Reading the interface of a minibinder for YhbS

Our starting design is a 94-residue minibinder that sits against YhbS, a putative N-acetyltransferase from Bacillota, mainly through its fourth helix and the preceding loop. Every structure and outcome here is computed rather than measured, and real binding may differ.

Target sequence: MIIIKIREATLKDLPGIKATVKSAFYREGKHELYNEWEFAERVTQDRGFVKELCLVAVLDEEIVGYILLSKAQIGQKQGLSLGPLAVTKDLQNKGIGKKLVRKGLDIAKSLGYKWVVLLGGDYYLQFGFKPALAHNILLSEDNPENKYVKICFLNETDHEMNGIIRYCDSFYNQNGELL

Starting binder: SREAFEEVLREVLEVLREVLEEGGGSEEVRDRARAVLERGEEEGEELSAASLEELALDAALLVAELASDVASMFFYGRMLARPFTRKLAKVRAS

In silico complex, binder last:
């Protein structure tokens, strides 16, 4: 029986979060040049950081999963972006990611957020995400990655909204380009 | 030009092969990646410029999806694929 606890991250969790993110995304070669694990530390200082939405999954006192939802904007409408989502490689496909997503969405709804966007594949359809391109919600104009943008509305009220997603500052390099 | 798309396709298929061999992603995503590799290697010289562009784009996005475990494509997967999607956009614009 595997018992997973999901809780808010604390600053003491940062080494475990970095290790989990590296495990999930690392590939041999020059993987370290992309710095997903350094993002996890940097974002904690962002004005768009929401500490209640920075969650870890814990097994036997070890961090084995990580999810972040952070502030995002479309037009004048405030919501959240989901990402990263990481589960330690050896423990993937055992429902940990599903628990993290569901918990994150539950907390986001309880905090009053109306929608969440993400960049991801069909895995996220099971949580109520749907293609955002149908709403004309984009990463940028003429971007082929737009087909991977998905949105989940957290309440029963659908709102007409469209535009370019503006993430919190940590998602952009010094030239203003989305990472 | 057709030759420019063909060159991008060749480059991205090499990366796709490497990422596929590392393991990861769902079996459905892996099956799609194998189909793209097979089509590119067996039919590449016969494809139109538009079909080459589409296949190269599919390959680039599969690289991102395979490299981003648990279906999160942000950061690593996207950055690995971005050189190809940017090059494809430039070829189309020319």
């Amino acid at each position: 029986m595997i018992i997973i606890k999901i809780r808010e991250a604390t600053l003491k969790d940062l080494p475990g979060i970095k290790a989990t993110v590296k495990s999930a995304f690392y590939r041999e070669g020059k993987h370290e040049l992309y710095n997903e694990w350094e993002f996890a530390e940097r974002v904690t200082q962002d004005r768009g950081f929401v500490k209640e939405l920075c969650l870890v999954a814990v097994l036997d006192e070890e961090i084995v999963g990580y999810i972040l939802l952070s502030k995002a904007q479309i037009g004048q409408k405030q919501g959240l972006s989901l990402g990263p989502l990481a589960v330690t490689k050896d423990l993937q496909n055992k429902g940990i990611g599903k628990k993290l997503v569901r918990k994150g969405l539950d907390i986001a709804k309880s905090l009053g957020y109306k929608w969440v966007v993400l960049l991801g594949g069909d895995y996220y359809l099971q949580f109520g995400f749907k293609p955002a391109l149908a709403h004309n919600i984009l990463l940028s104009e003429d971007n082929p990655e737009n087909k991977y943008v998905k949105i989940c509305f957290l309440n029963e009220t659908d709102h007409e909204m469209n535009g370019i997603i503006r993430y919190c500052d940590s998602f952009y390099n010094q030239n203003g380009e989305l990472l | 030009s057709r030759e420019a798309f063909e060159e991008v396709l060749r480059e991205v298929l090499e990366v796709l092969r490497e990422v596929l061999e590392e393991g990861g992603g769902s079996e459905e995503v892996r099956d799609r990646a194998r189909a793209v590799l097979e089509r590119g290697e067996e039919e590449g010289e016969e494809l139109s410029a538009a079909s080459l562009e589409e296949l190269a784009l599919d390959a680039a996005l599969l690289v991102a999806e395979l490299a981003s475990d648990v279906a999160s494509m942000f950061f690593y997967g996207r950055m690995l694929a971005r050189p190809f999607t940017r090059k494809l956009a430039k070829v189309r614009a020319s």

Binder loop residues V70, M73 and F74 lie against target strands, while F75 and Y76 meet the target's aromatic side chains. Binder arginines R78, R82 and R86 gather around the target's C-terminal tail. Each candidate is compared with the template, the best design so far.

Candidate 1. If we swap in G23->Q, M73->S and F75->V, does the binder hold the target any differently? Result: Yes, it is predicted to hold less well. Loop residue G23 has no steady contact, but M73 shares a backbone hydrogen bond with target L119, and F75 nestles against target F39, P84 and F171. The candidate cannot be placed reliably. Lost nonpolar bulk is a plausible cause, though we cannot blame any single swap.

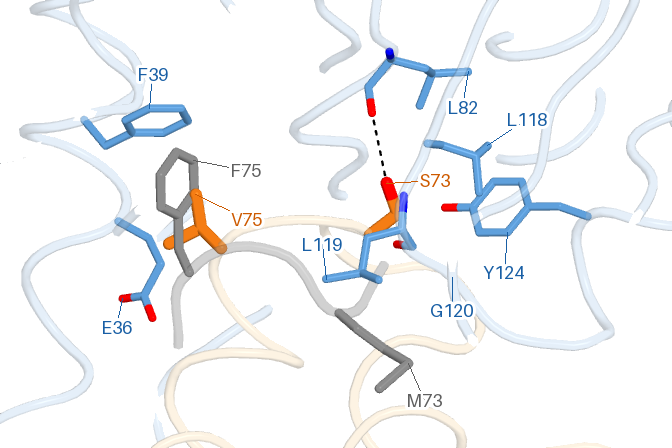
M73->S and F75->V near target F39 and L119, with old side chains gray, new ones orange and target residues blue. These views use one predicted model apiece and draw its polar contacts as dashes; some don't hold up in repeat predictions, and the text doesn't count them.

Candidate 2. Does R82->A help, hurt or do nothing? Result: It hurts predicted binding. From helix 4, R82 hydrogen-bonds to the backbone of target L178 and L179. Alanine's side chain cannot make such bonds, which may be why no dependable pose emerges.

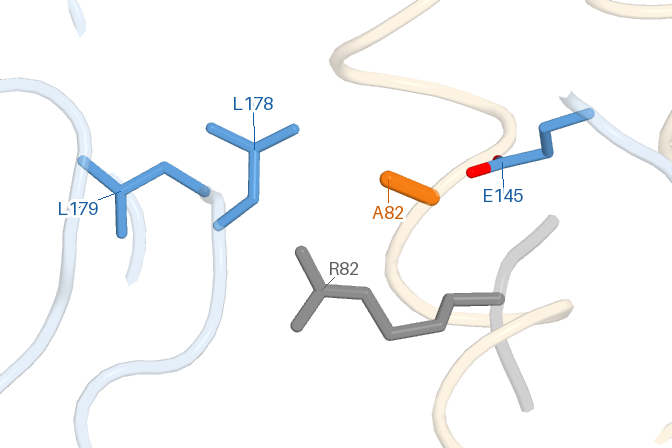
R82->A beside target E145, L178 and L179.

Candidate 3. What verdict would you give S68->R, S72->A and R78->H? Result: Unfavourable; modelled binding goes down. In the loop, S68 has no regular partner and S72 only grazes the target. R78, on helix 4, forms a salt bridge with target E145, which a shorter, mostly neutral histidine would probably lose. The new pose is uncertain, however, and the loop swaps may contribute.

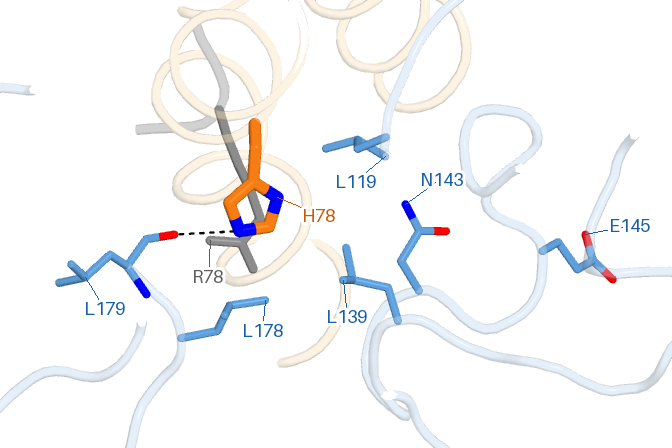
R78->H among target L119, E145, L178 and L179.

Candidate 4. Is a binder with D69->P, M73->N and T85->I better than the template, worse or the same? Result: Better, in the prediction. In the loop, P69 brushes target Q92, where aspartate has no steady contact, and N73 exchanges the backbone bond to target L119 for light contacts. On helix 4, position 85 goes from grazing target P144 to resting against E145. Elsewhere, binder E65 gains a hydrogen bond to target Y148, while binder D58 loses its salt bridge. Proline may stiffen the loop, but we cannot divide the credit. All three swaps enter the template.

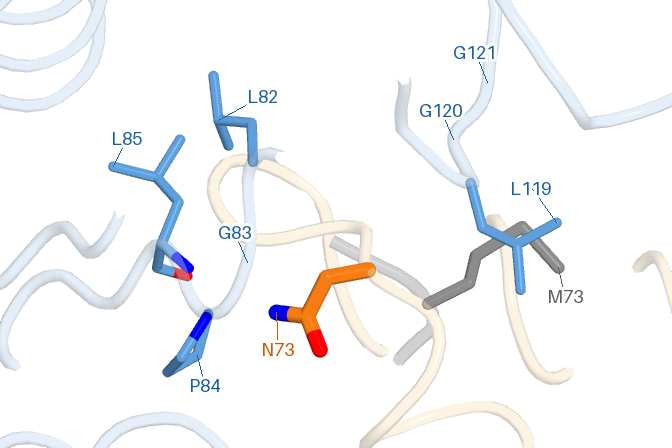
M73->N alongside target L82, P84, L85 and L119.

Candidate 5. Would you estimate that A67->Q, F75->I and F84->N strengthen, weaken or preserve binding? Result: They weaken it greatly, by the computed estimate. In the template, A67 on helix 3 hydrogen-bonds through its backbone to target R27; on helix 4, F75 leans on target E36 and F84 has no lasting partner. Without a trustworthy new pose, the cause stays open.

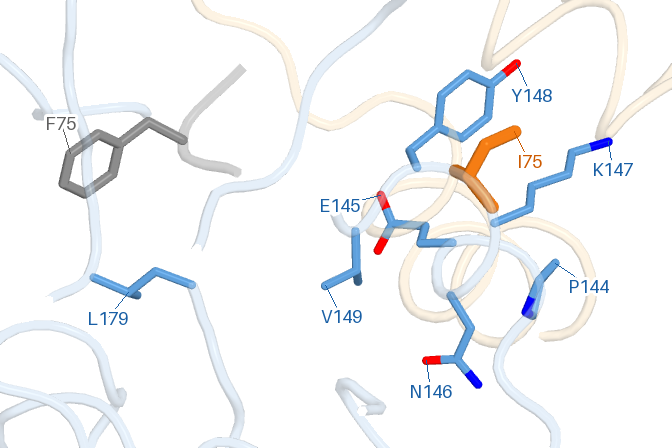
F75->I laid onto the template's pose, with target E145, Y148 and L179.

Candidate 6. Does the hold change if we swap in D58->G alone? Result: Yes, the modelled hold is far weaker. D58, in helix 3, only skims target K147, so its contacts do not explain the drop, and the candidate finds no clear placement. Glycine is a poor helix former and may unsettle the binder itself.

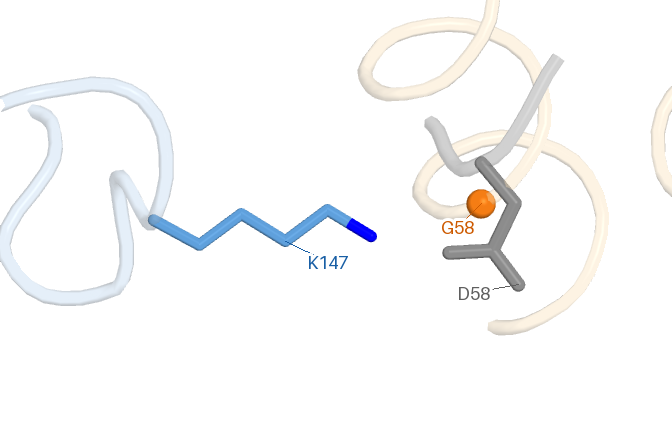
D58->G opposite target K147.

Candidate 7. How would you rate L61->S, N73->Q and M79->R: helpful, harmful or neutral? Result: Harmful to predicted binding. On helix 3, S61 hydrogen-bonds to target Y148 but gives up leucine's contact with K147, and binder E65 loses its own bond to that tyrosine. Q73 turns light loop contacts into a bond to target L82's backbone, while R79 leaves target Y34 for N35 and L179. New hydrogen bonds apparently need not repay lost nonpolar contact.

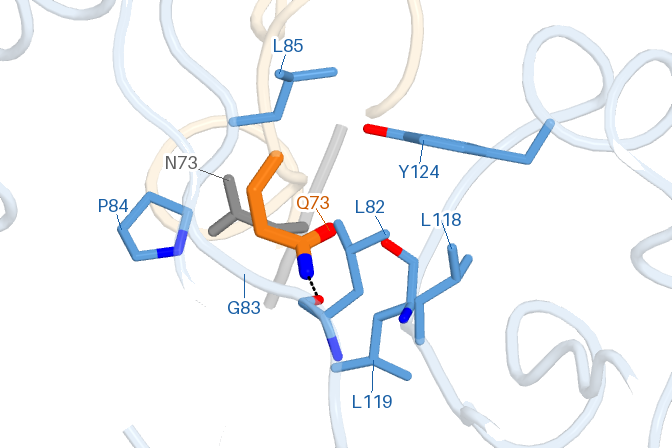
N73->Q near target L82, L119 and Y124.

Candidate 8. What is your verdict on V15->R, R78->M and M79->E? Result: Strongly unfavourable; expected binding falls sharply. V15, in helix 1, makes no consistent target contact, R78 now merely brushes target L179, and M79 lies against target Y34. The new arrangement is unresolved. A charge beside that ring could be costly, as could disturbing helix 1.

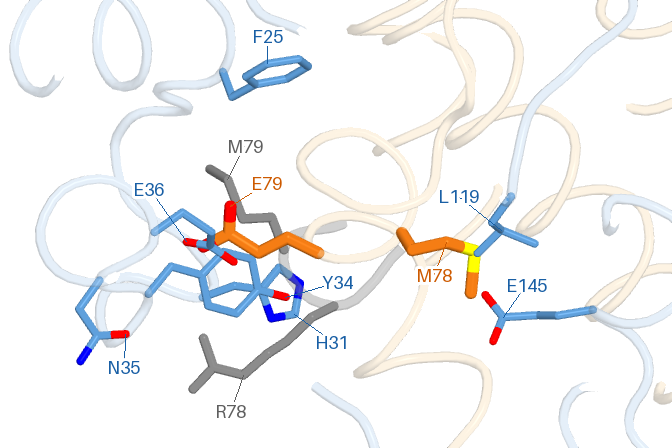
R78->M and M79->E laid onto the template's pose, with target Y34, E36, L119 and E145.

Candidate 9. Is M79->D by itself better, worse or the same? Result: Far worse for predicted binding, with no convincing pose. Methionine offers target Y34 a long, flexible, nonpolar surface. Aspartate is short and charged, so we may infer that it covers the ring poorly, and nearby target E36 might repel it.

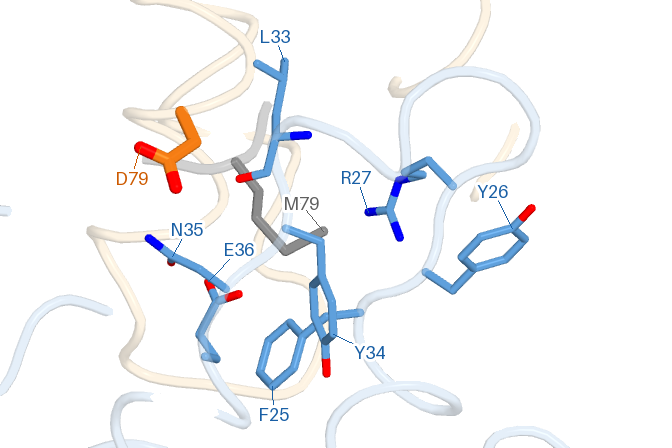
M79->D near target Y34, N35 and E36.

Candidate 10. Do you expect A71->M, F75->W and M79->V to strengthen, weaken or preserve binding? Result: They roughly preserve it, as modelled. Loop position 71 still makes only glancing contact. W75 meets target Y34 instead of E36, and V79 keeps target Y34 while adding L33. Staying hydrophobic may make these swaps tolerable, although gains and losses could also cancel. The template stays.

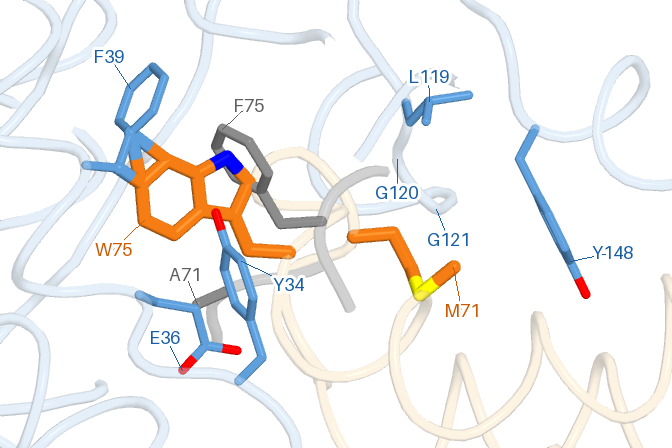
A71->M and F75->W with target Y34, E36 and F39, the old binder laid onto the new pose.

Candidate 11. With F74->Y swapped in, does the binder hold on any differently? Result: Not really; the prediction is about the same. This loop ring moves from target F171 and L179 to L119, G120, E145 and Y148, hydrogen-bonding to E145. One set of contacts seems to be worth the other, and we keep F74.

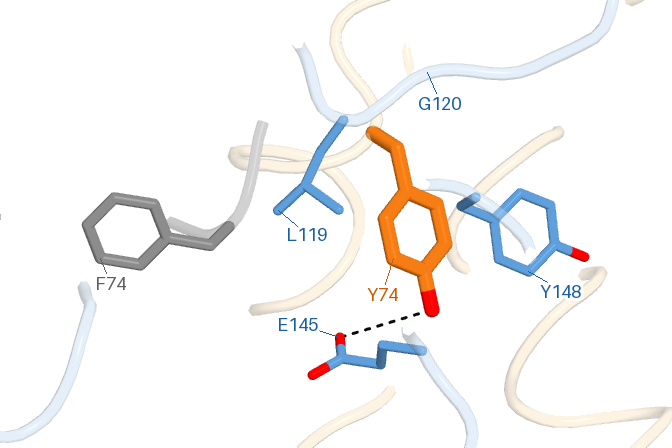
F74->Y with target L119, G120, E145 and Y148, the old binder laid onto the new pose.

Candidate 12. Do A71->E, R78->L and M79->R help, hurt or change nothing? Result: They help predicted binding greatly, and the pose shifts. Where alanine hardly reaches the target, E71 hydrogen-bonds to the backbone of target N93 and G97; backbone amide groups suit a carboxylate. L78 replaces arginine's faint contact with a seat against target L119, E145 and Y148. R79 again trades target Y34 for N35 and L179. No swap is tested alone here, and all three pass into the template.

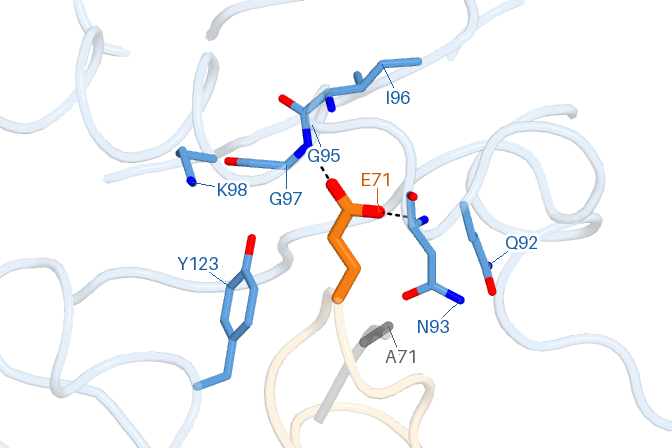
A71->E with target N93, G97 and Y123, the old binder laid onto the new pose.

Candidate 13. What verdict does the reversal R79->M deserve? Result: Favourable; computed binding goes up. Methionine gives up the hydrogen bond to target N35, regains Y34 and keeps L179. Nonpolar contact seems to suit this spot, which suggests that the previous gain comes from E71, L78 or both. M79 joins the template.

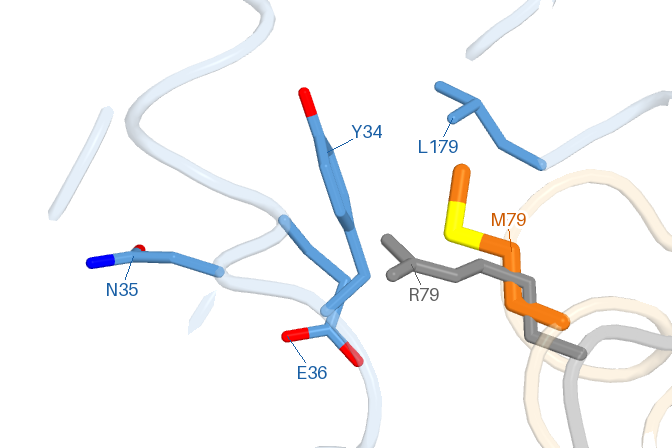
R79->M beside target Y34, N35 and L179.

Candidate 14. Does Y76->S leave us better off, worse off or level? Result: Worse off, the prediction says. On helix 4, tyrosine spans target V21, F25, E36 and P84. Serine hydrogen-bonds to E36 but loses V21 and P84, and binder F75 also slips off target P84. The broad ring probably fills space that serine cannot.

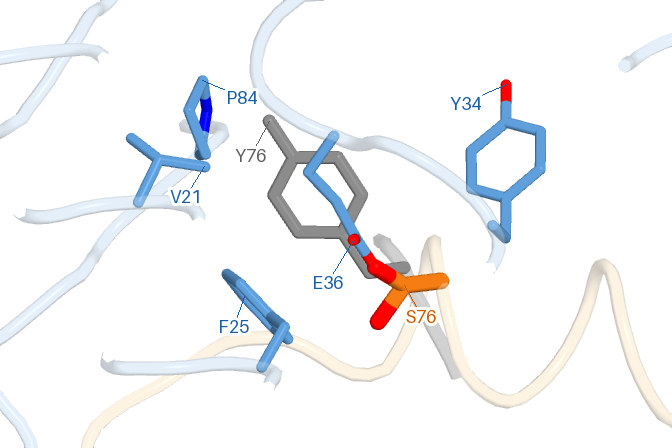
Y76->S among target V21, F25, E36 and P84.

Candidate 15. What is your best estimate for P69->A, F75->Y and P83->Y: stronger, weaker or unchanged? Result: Much weaker, as computed. A69 loses proline's contacts with target F25 and Q92. Y75 leaves target F39 and F171 for F25 and E36, while Y83, on helix 4, newly reaches target L33. Binder S72 and N73 lose hydrogen bonds to the target strand, so the loop may be unseated, though we cannot say by which swap.

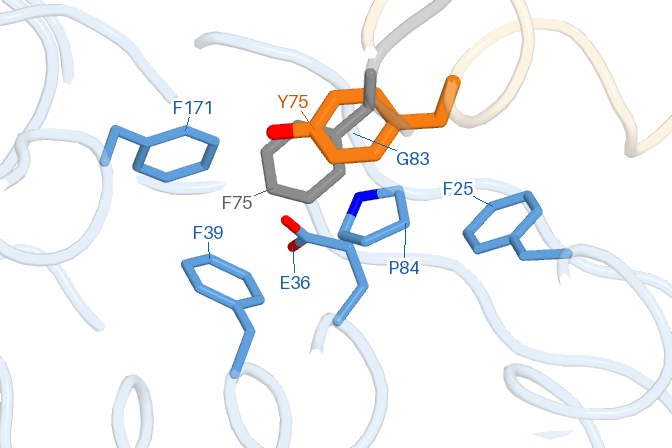
F75->Y near target F25, E36, F39 and F171.

The best design overall is candidate 13, predicted to bind far better than the start. It carries D69->P, A71->E, M73->N, R78->L and T85->I.

Final binder: SREAFEEVLREVLEVLREVLEEGGGSEEVRDRARAVLERGEEEGEELSAASLEELALDAALLVAELASPVESNFFYGLMLARPFIRKLAKVRAS

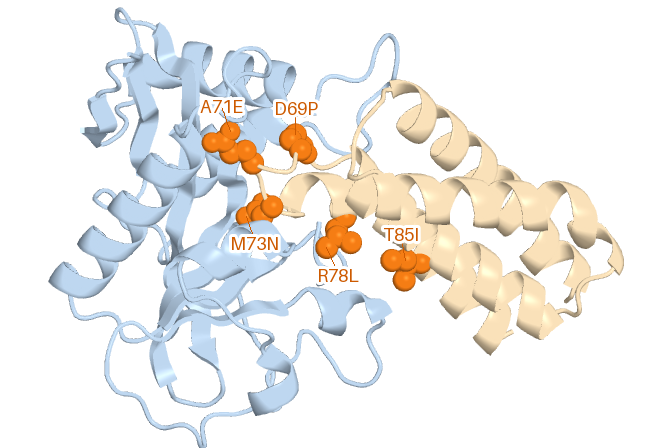
The final complex, with the target pale blue, the binder pale orange and side chains that differ from the start as orange spheres.

So what does this target want? The predictions favour a binder loop that hydrogen-bonds to the target's backbone: E71 to target N93, I96 and G97, S72 to L85, and N73 to L82, with P69 alongside. They favour aromatic rings at binder positions 74 to 76, a nonpolar side chain at 78 against target L119 and Y148, methionine at 79 against target Y34, and arginine at 82 reaching the target's tail. Single swaps support the choices at 76, 79 and 82 and allow either phenylalanine or tyrosine at 74; the rest depend on grouped swaps and modelled contacts. The predictions argue against an acid at 79, glycine at 58, shrinking 76 or 82, and giving up broad nonpolar contact for a lone hydrogen bond.